# Mutating a minibinder against phytanoyl-CoA dioxygenase

The target is phytanoyl-CoA dioxygenase.

Target sequence: MRARLADRGYARWDGRLDAAACDALADLFGHLPPDQPGLRIDPTRCAALAAYRAIAPTLIDLLGPRARPVRALLFDKRDGANWALGWHQDRTVEVAEWIDVPGFGPWTRKQDRLHVAPPIAVLTAMVTVRLHLDPVGPDNGPLHVAPGSHRLGVIAEAAIDAVVERCGSAVCLAEAGDIWFYATPILHGSARAASGRRRRVLQMDIAAADLPGGLRWAADAL

Starting binder: MVREIIRRFSPDLRRRLLAAYAEFRDTGKATHVRIRVTDPDDVALARRLAGDPGAPSIILNTDPNVVDLDLEPEDYALTGAVVLRALTA

Computed backbone of the complex, before any changes:
């Protein structure tokens, strides 16, 4: 895992979640409004999941003993929610309180959760994981990544197409219970789904380090 | 009731929101779009949305008479369908 993430910036977990772990994950999606494709959730709920316990040894090996979910999102895409996402980097983290720290900003409220754009060094110390409840084939809007782009720092939006052309793209197909890991700064996106088949994904951002300047992850304030 | 609040936005704000969300939907290119809201009725409506899971993101600032709506690819993925349906209904 470590060598693959350092080199390419992404890797599939060598295991697969069993049916019981998938069923427990599916319960999280019961709180999504029927016509809403996604929801930000309390990341501390993820740490208690059997699915998280299954990958926790890998996350501790990658990031250290304090590795924990610091942000969590549910995606439940189906008919009416099958649009593409263009190439982008994740740029924000979820924090407990607004404290002015050099290099942090802008500040946003997203689904009533406080976020800030941190210096790139914060993001390069993080890993993002995607836990798949449903199969994702080539026609069902799979995740795409630009291998190696995680090493380039902040990529200006005008430069993204040139960087993707240089890095190439890789498609992250999945079976139910598969988990994809990627370095949080990696350029990624998804194609428009042609099929409209349901795709449920739990996405978690994982960090071990504390934030500087008295800032706290939202997850640590509970 | 995010749909009801979005439908009550001024025609100008609804048109600007639709253009921003349609750019994400139609181009497949992720951009960072900011929409500045200054009409007092629209500001009050936008602030009522702030806690709703279907609501657009807000950039926090010190001016109480302004709301900046913020749209990143992750925001579009989470809320885009709800906002677009409310704008086109």
């Amino acid at each position: 895992m470590r060598a693959r993430l350092a080199d390419r910036g992404y890797a599939r977990w060598d295991g697969r979640l069993d049916a019981a772990a998938c069923d427990a994950l599916a319960d999280l999606f019961g709180h999504l409004p029927p016509d809403q494709p996604g929801l930000r959730i309390d990341p501390t709920r993820c740490a208690a999941l059997a699915a998280y316990r299954a990958i926790a040894p890998t996350l501790i090996d990658l990031l250290g003993p304090r590795a924990r979910p610091v942000r969590a999102l549910l995606f439940d895409k189906r008919d009416g929610a099958n649009w593409a996402l263009g190439w982008h980097q994740d740029r924000t983290v979820e924090v407990a309180e607004w404290i002015d720290v050099p290099g942090f900003g802008p500040w946003t409220r997203k689904q009533d959760r406080l976020h800030v754009a941190p210096p790139i060094a914060v993001l390069t110390a993080m890993v993002t994981v995607r836990l798949h409840l449903d199969p994702v084939g080539p026609d069902n809007g799979p995740l795409h990544v630009a291998p190696g782009s995680h090493r380039l720092g902040v990529i200006a939006e005008a430069a993204i197409d040139a960087v993707v052309e240089r890095c190439g793209s890789a498609v992250c197909l999945a079976e139910a219970g598969d988990i994809w890991f990627y370095a949080t700064p990696i350029l990624h996106g998804s194609a428009r789904a042609a099929s409209g088949r349901r795709r449920r994904v739990l996405q978690m951002d994982i960090a071990a380090a504390d934030l500087p300047g008295g800032l706290r992850w939202a997850a640590d304030a509970l | 009731m995010v749909r009801e609040i979005i439908r009550r936005f001024s025609p100008d704000l609804r048109r600007r929101l639709l253009a921003a969300y349609a750019e994400f939907r139609d181009t497949g290119k992720a951009t960072h779009v900011r929409i500045r809201v200054t009409d007092p009725d629209d500001v009050a409506l936008a602030r009522r949305l702030a806690g709703d899971p279907g609501a657009p993101s807000i950039i926090l600032n010190t001016d109480p008479n302004v709301v900046d709506l913020d749209l990143e690819p992750e925001d579009y993925a989470l809320t885009g369908a709800v906002v677009l349906r409310a704008l086109t209904a």

All structures and binding changes reported here are computed predictions, not experimental observations.

## 1. A30G/P73R

Binder Ala30, in a loop, has no stable target contact, while Pro73, in helix 4, rests on target His88. Computationally, the binder carrying A30G/P73R binds far less well than the parent sequence. Arg73 reaches target Leu85 as well as His88, and Gly30 grazes Glu157, but salt bridges to target Asp35 and Asp161 disappear. Both mutations add backbone flexibility, which may unsettle the interface.

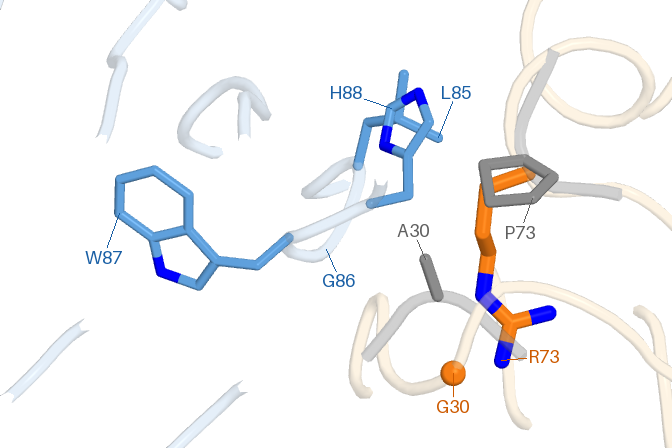
A30G/P73R in the binder near target Leu85, Gly86, Trp87 and His88, with old side chains gray, new ones orange and target residues blue. Dashes in these pictures mark polar contacts in a single prediction; the text counts only contacts that most of the models share.

## 2. N61G

Binder Asn61 is a loop residue with no lasting hold on the target. Against the parent sequence, the N61G variant roughly ties on predicted affinity, so it is not kept. Gly61 only brushes target Trp98, and the asparagine seems dispensable. The salt bridge from binder Arg3 to target Asp35 also vanishes, with little apparent cost.

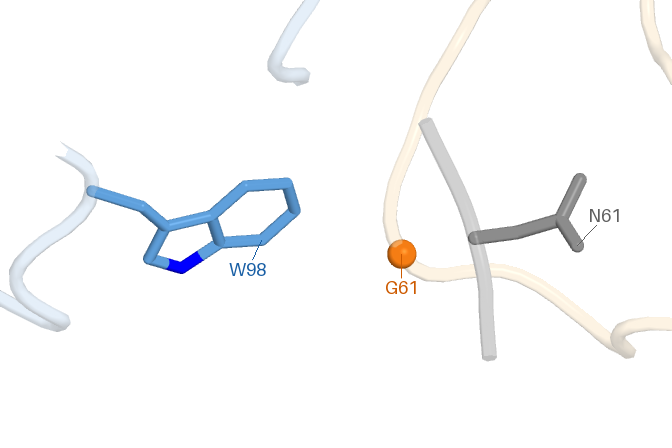
Binder mutation N61G beside target Trp98.

## 3. Y76W

Binder Tyr76, in helix 4, lies against target Trp83 and Leu85. Introducing Y76W leaves predicted affinity essentially unchanged, and the parent sequence stays. Trp76 keeps the Trp83 contact but loses Leu85, so the larger ring appears to find no additional hydrophobic surface.

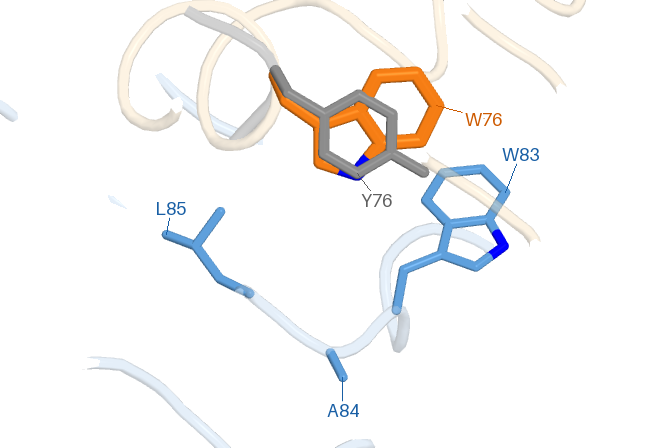
Binder mutation Y76W with target Trp83, Ala84 and Leu85.

## 4. L78D/R85I

Both positions are in binder helix 4. Leu78 nestles among target Gly38, Leu39, Arg40, Leu73 and Phe75, while Arg85 forms a salt bridge and a hydrogen bond with target Asp35. With L78D/R85I, computed affinity worsens sharply.

Asp78 pairs with target Arg40 and hydrogen-bonds to Gln111 but abandons the hydrophobic side chains, and Ile85 lets go of Asp35. The new polar contacts probably cannot repay the cost of putting a charge in a greasy pocket, although either mutation could contribute.

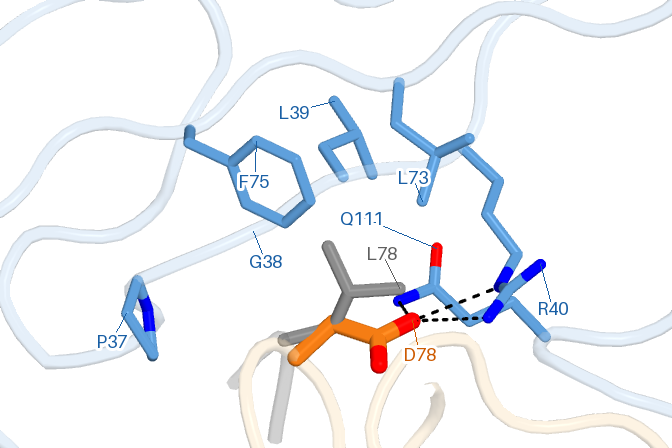
Binder mutation L78D among target Pro37, Gly38, Leu39, Arg40, Leu73, Phe75 and Gln111.

## 5. R3H/G54H

Binder Arg3, in helix 1, pairs with target Asp35, and loop residue Gly54 just grazes target Gln36. The predicted verdict on R3H/G54H is detrimental. His3 makes no stable contact. His54 hydrogen-bonds to Gln36, but binder Pro53 loses its own bond to that residue, and binder Leu60 loses packing against target Trp107 and Thr108. Disturbance of this loop may outweigh the gain.

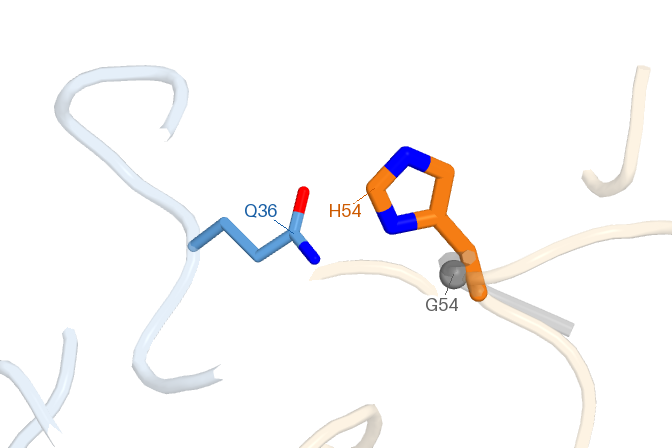
Binder mutation G54H next to target Gln36.

## 6. G54Y/Y76L

Binder Gly54 sits at the edge of target Gln36, and Tyr76 covers target Trp83 and Leu85. In the model, the binder carrying G54Y/Y76L binds comparably to the parent sequence, which is retained. Tyr54 leans on Gln36 and Leu76 keeps Trp83, while binder Pro53 loses its backbone hydrogen bonds to the target. Gains and losses may cancel, and position 76 does not seem to require a ring.

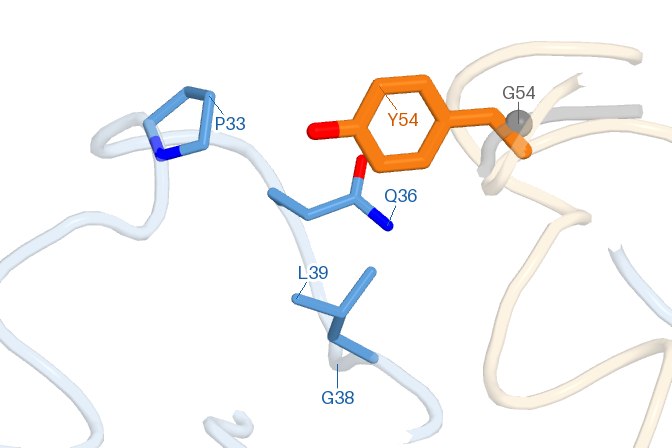
Binder mutation G54Y near target Pro33, Gln36, Gly38 and Leu39.

## 7. R3E/V83N

Binder Arg3 bridges to target Asp35, whereas Val83, in helix 4, has no persistent target contact. Against the parent sequence, R3E/V83N loses heavily on predicted affinity. Neither new residue engages the target. Glu3 could repel Asp35, and asparagine, a poor helix former, could weaken helix 4, but this candidate cannot separate those effects.

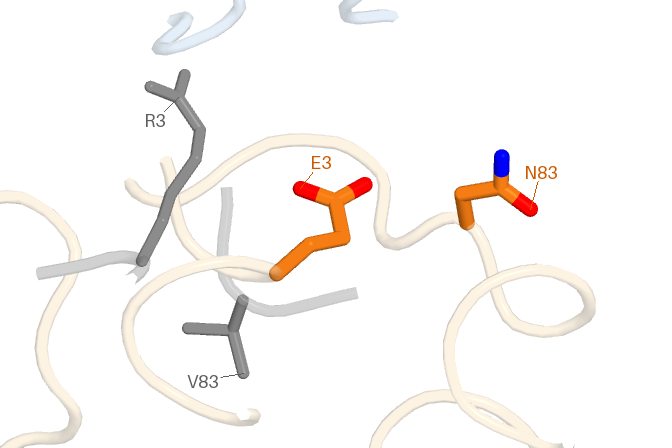
R3E/V83N with the old binder laid onto the new pose, and no target residue close enough to draw.

## 8. L78F

Binder Leu78 fills the pocket lined by target Gly38, Leu39, Arg40, Leu73 and Phe75. Introducing L78F decreases predicted affinity. Phe78 keeps these partners except Leu39, but binder Glu74 loses its salt bridge to target Arg71 and its packing on Leu73. The ring may be too bulky to fit without shifting the helix.

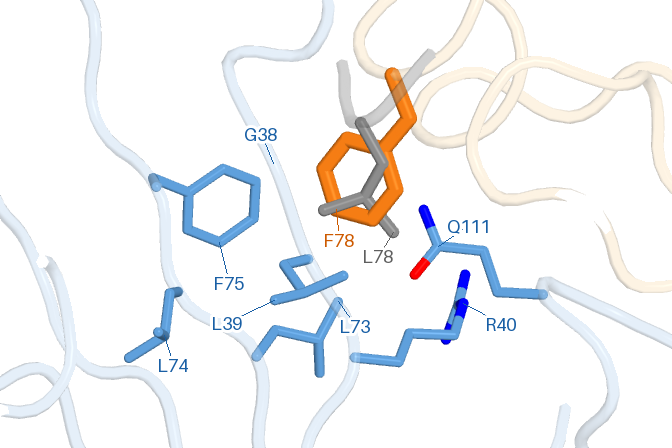
Binder mutation L78F among target Gly38, Leu39, Arg40, Leu73, Leu74, Phe75 and Gln111.

## 9. A30V

Binder Ala30 makes no regular contact from its loop. With A30V, modelled affinity worsens. Val30 does not engage the target either, and the contacts offer no clear explanation. Since the candidate containing glycine here also fell behind, this loop may prefer alanine's shape.

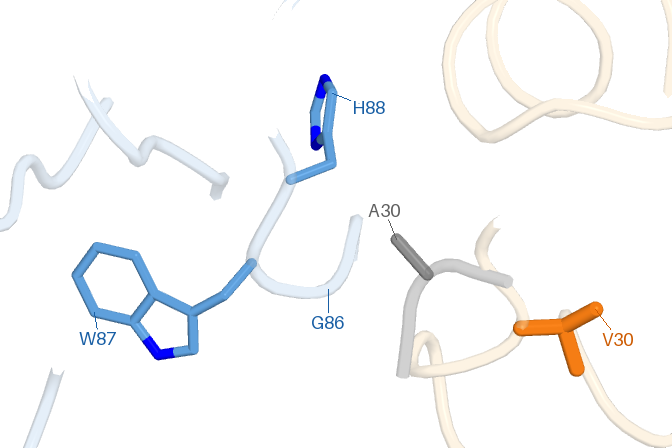
Binder mutation A30V near target Gly86, Trp87 and His88.

## 10. L78I

Binder Leu78 contacts target Gly38, Leu39, Arg40, Leu73 and Phe75. The predicted verdict on L78I is beneficial, and this candidate becomes the parent sequence.

Ile78 packs against only Gly38 and Arg40, while binder Pro53 gains packing on target Gln111 and binder Leu60 on target Arg109. More extensive pocket contact therefore cannot explain the gain. Taken with the aspartate and phenylalanine results, it suggests that a compact aliphatic side chain seats the binder best.

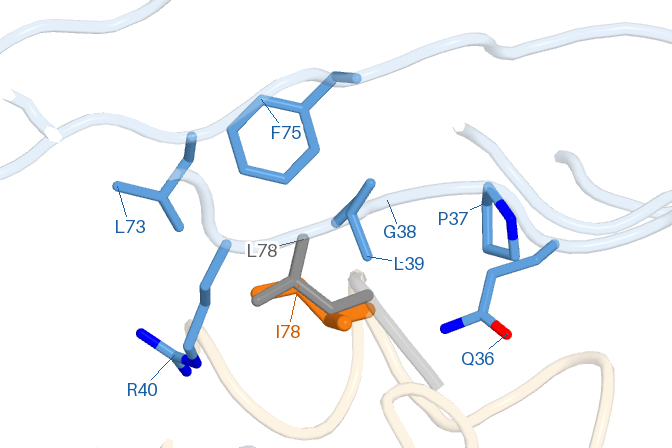
Binder mutation L78I with target Gln36, Pro37, Gly38, Leu39, Arg40, Leu73 and Phe75.

## 11. P53K/A81D

Binder Pro53, in a loop, rests on target Leu39 and Gln111 and makes a backbone hydrogen bond to Gln36. Binder Ala81, in helix 4, touches target Pro37 and the target's own Ala81. Computationally, the binder carrying P53K/A81D binds much more weakly than the parent sequence.

Lys53 retains Leu39 and Gln36 but trades packing on Gln111 for a backbone hydrogen bond. Asp81 leaves Pro37 for target Trp83. Losing proline's rigidity or placing a charge against nonpolar surface could each be responsible.

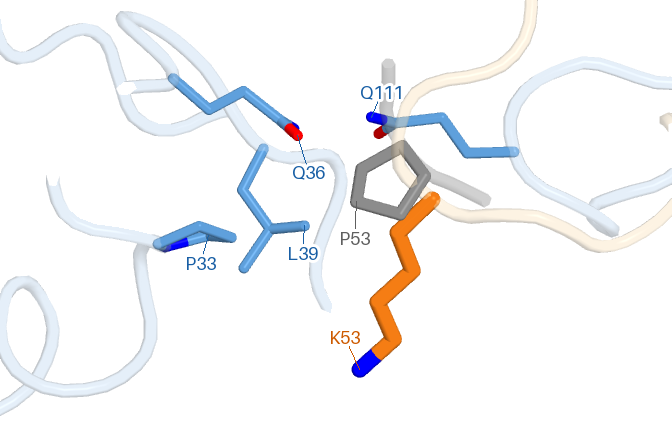
Binder mutation P53K near target Pro33, Gln36, Leu39 and Gln111.

## 12. R3A/D52E

In this parent sequence, binder Arg3 only skims target Asp35, and loop residue Asp52 has marginal contact with target Gln111. The R3A/D52E variant about ties on predicted affinity and is set aside. Ala3 is out of contact, and Glu52 stays peripheral. Arg3 appears expendable here, so the earlier setbacks involving it need not reflect a missing salt bridge.

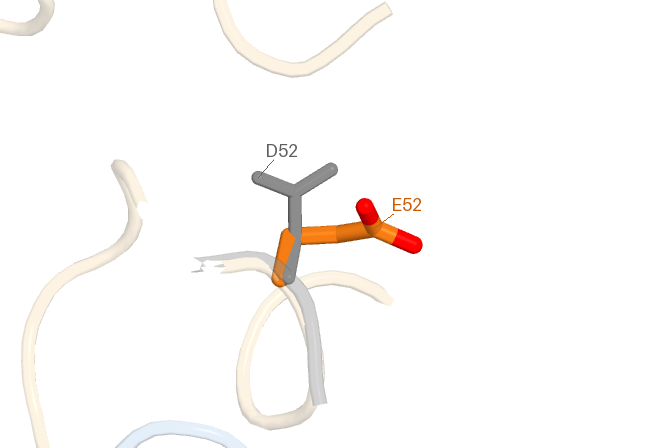
Binder mutation D52E, with no target residue near enough to show.

## 13. I59L/R85K

Binder Ile59, in a loop, lightly touches target Trp107 and Thr108, and Arg85 hydrogen-bonds to the backbone of target Asp35. Introducing I59L/R85K increases predicted affinity, and both mutations enter the parent sequence.

Leu59 settles against target Pro106 and Thr108, and binder Ile78 picks up target Phe75. Lys85 hardly reaches Asp35. Improved hydrophobic packing is a plausible cause, although neither mutation is tested alone.

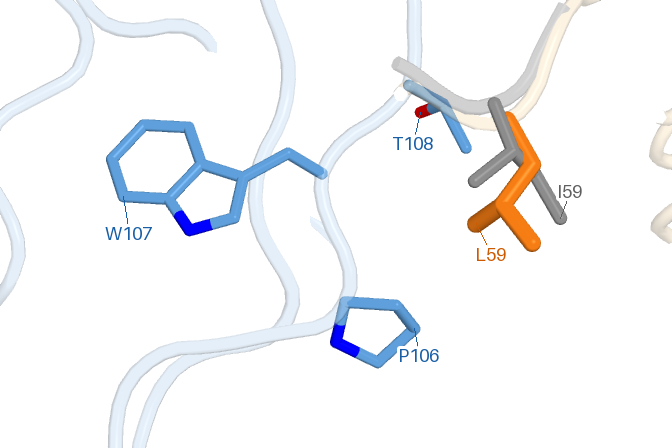
Binder mutation I59L beside target Pro106, Trp107 and Thr108.

## 14. L60V/A81D

Binder Leu60, in a loop, lies on target Trp98, Trp107, Thr108 and Arg109, with a backbone hydrogen bond to Trp107. Binder Ala81 touches target Pro37 and Trp83. With L60V/A81D, predicted affinity is maintained, and the parent sequence stays as it is.

Val60 preserves everything except the Arg109 contact, while Asp81 now touches only target Ala81. The tolerance of A81D here points toward P53K as the trouble in candidate 11, though the backgrounds differ.

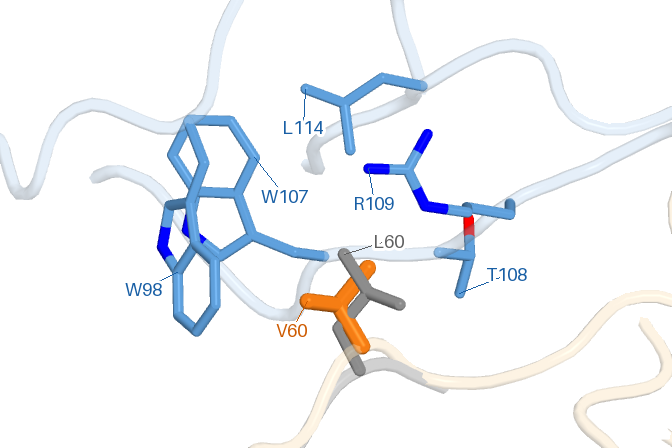
Binder mutation L60V with target Trp98, Trp107, Thr108, Arg109 and Leu114.

## 15. D52N/G80A

Binder Asp52 is barely within reach of target Gln111, and Gly80, in helix 4, grazes target Trp83. The predicted verdict on D52N/G80A is beneficial, and both mutations are carried forward.

Asn52 remains marginal, whereas Ala80 packs against Trp83. The added methyl group may both cover the indole ring and stabilize the helix, though removing the charge at position 52 could also help.

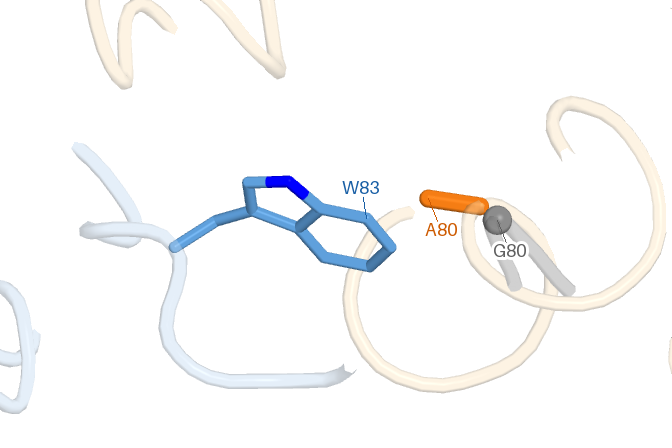
Binder mutation G80A next to target Trp83.

## Final design

Candidate 15 is the best overall, carrying D52N/I59L/L78I/G80A/R85K. It is predicted to bind far better than the starting binder, and its interface is modelled with confidence.

Final sequence: MVREIIRRFSPDLRRRLLAAYAEFRDTGKATHVRIRVTDPDDVALARRLAGNPGAPSILLNTDPNVVDLDLEPEDYAITAAVVLKALTA

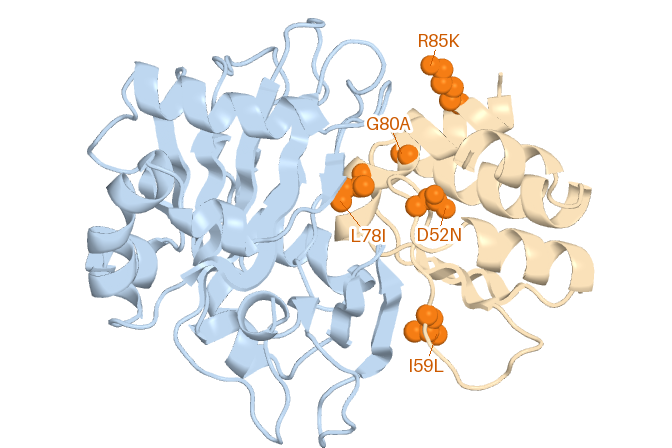
The whole final complex, with the target pale blue, the binder pale orange and side chains that differ from the start as orange spheres.

## What the predictions favor

Helix 4 of the binder carries much of the interface. Position 78 favors a compact aliphatic residue, with isoleucine the best of those tried, against target Gly38, Arg40, Leu73 and Phe75. Target Trp83 draws nonpolar packing from binder Phe24, Ala80, Ala81 and Leu84. Acidic binder residues meet a basic patch, with Glu72 pairing with target Lys110, Glu74 with Arg71, and Asp75 with Arg40 and Lys110, although these acids are never mutated.

A binder loop supplies another anchor, with backbone hydrogen bonds from Ile58 to target Arg109 and from Leu60 to target Trp107. Aliphatic side chains suit this stretch: leucine at 59 against target Pro106, and leucine or valine at 60 against target Trp98 and Trp107.

The predictions disfavor phenylalanine at binder position 78 and valine at 30. Less certainly, because the evidence comes from paired mutations, they argue against aspartate at 78, glutamate at 3, asparagine at 83, and replacing Pro53 or Pro73. They favor close nonpolar fit over adding bulk or isolated polar contacts.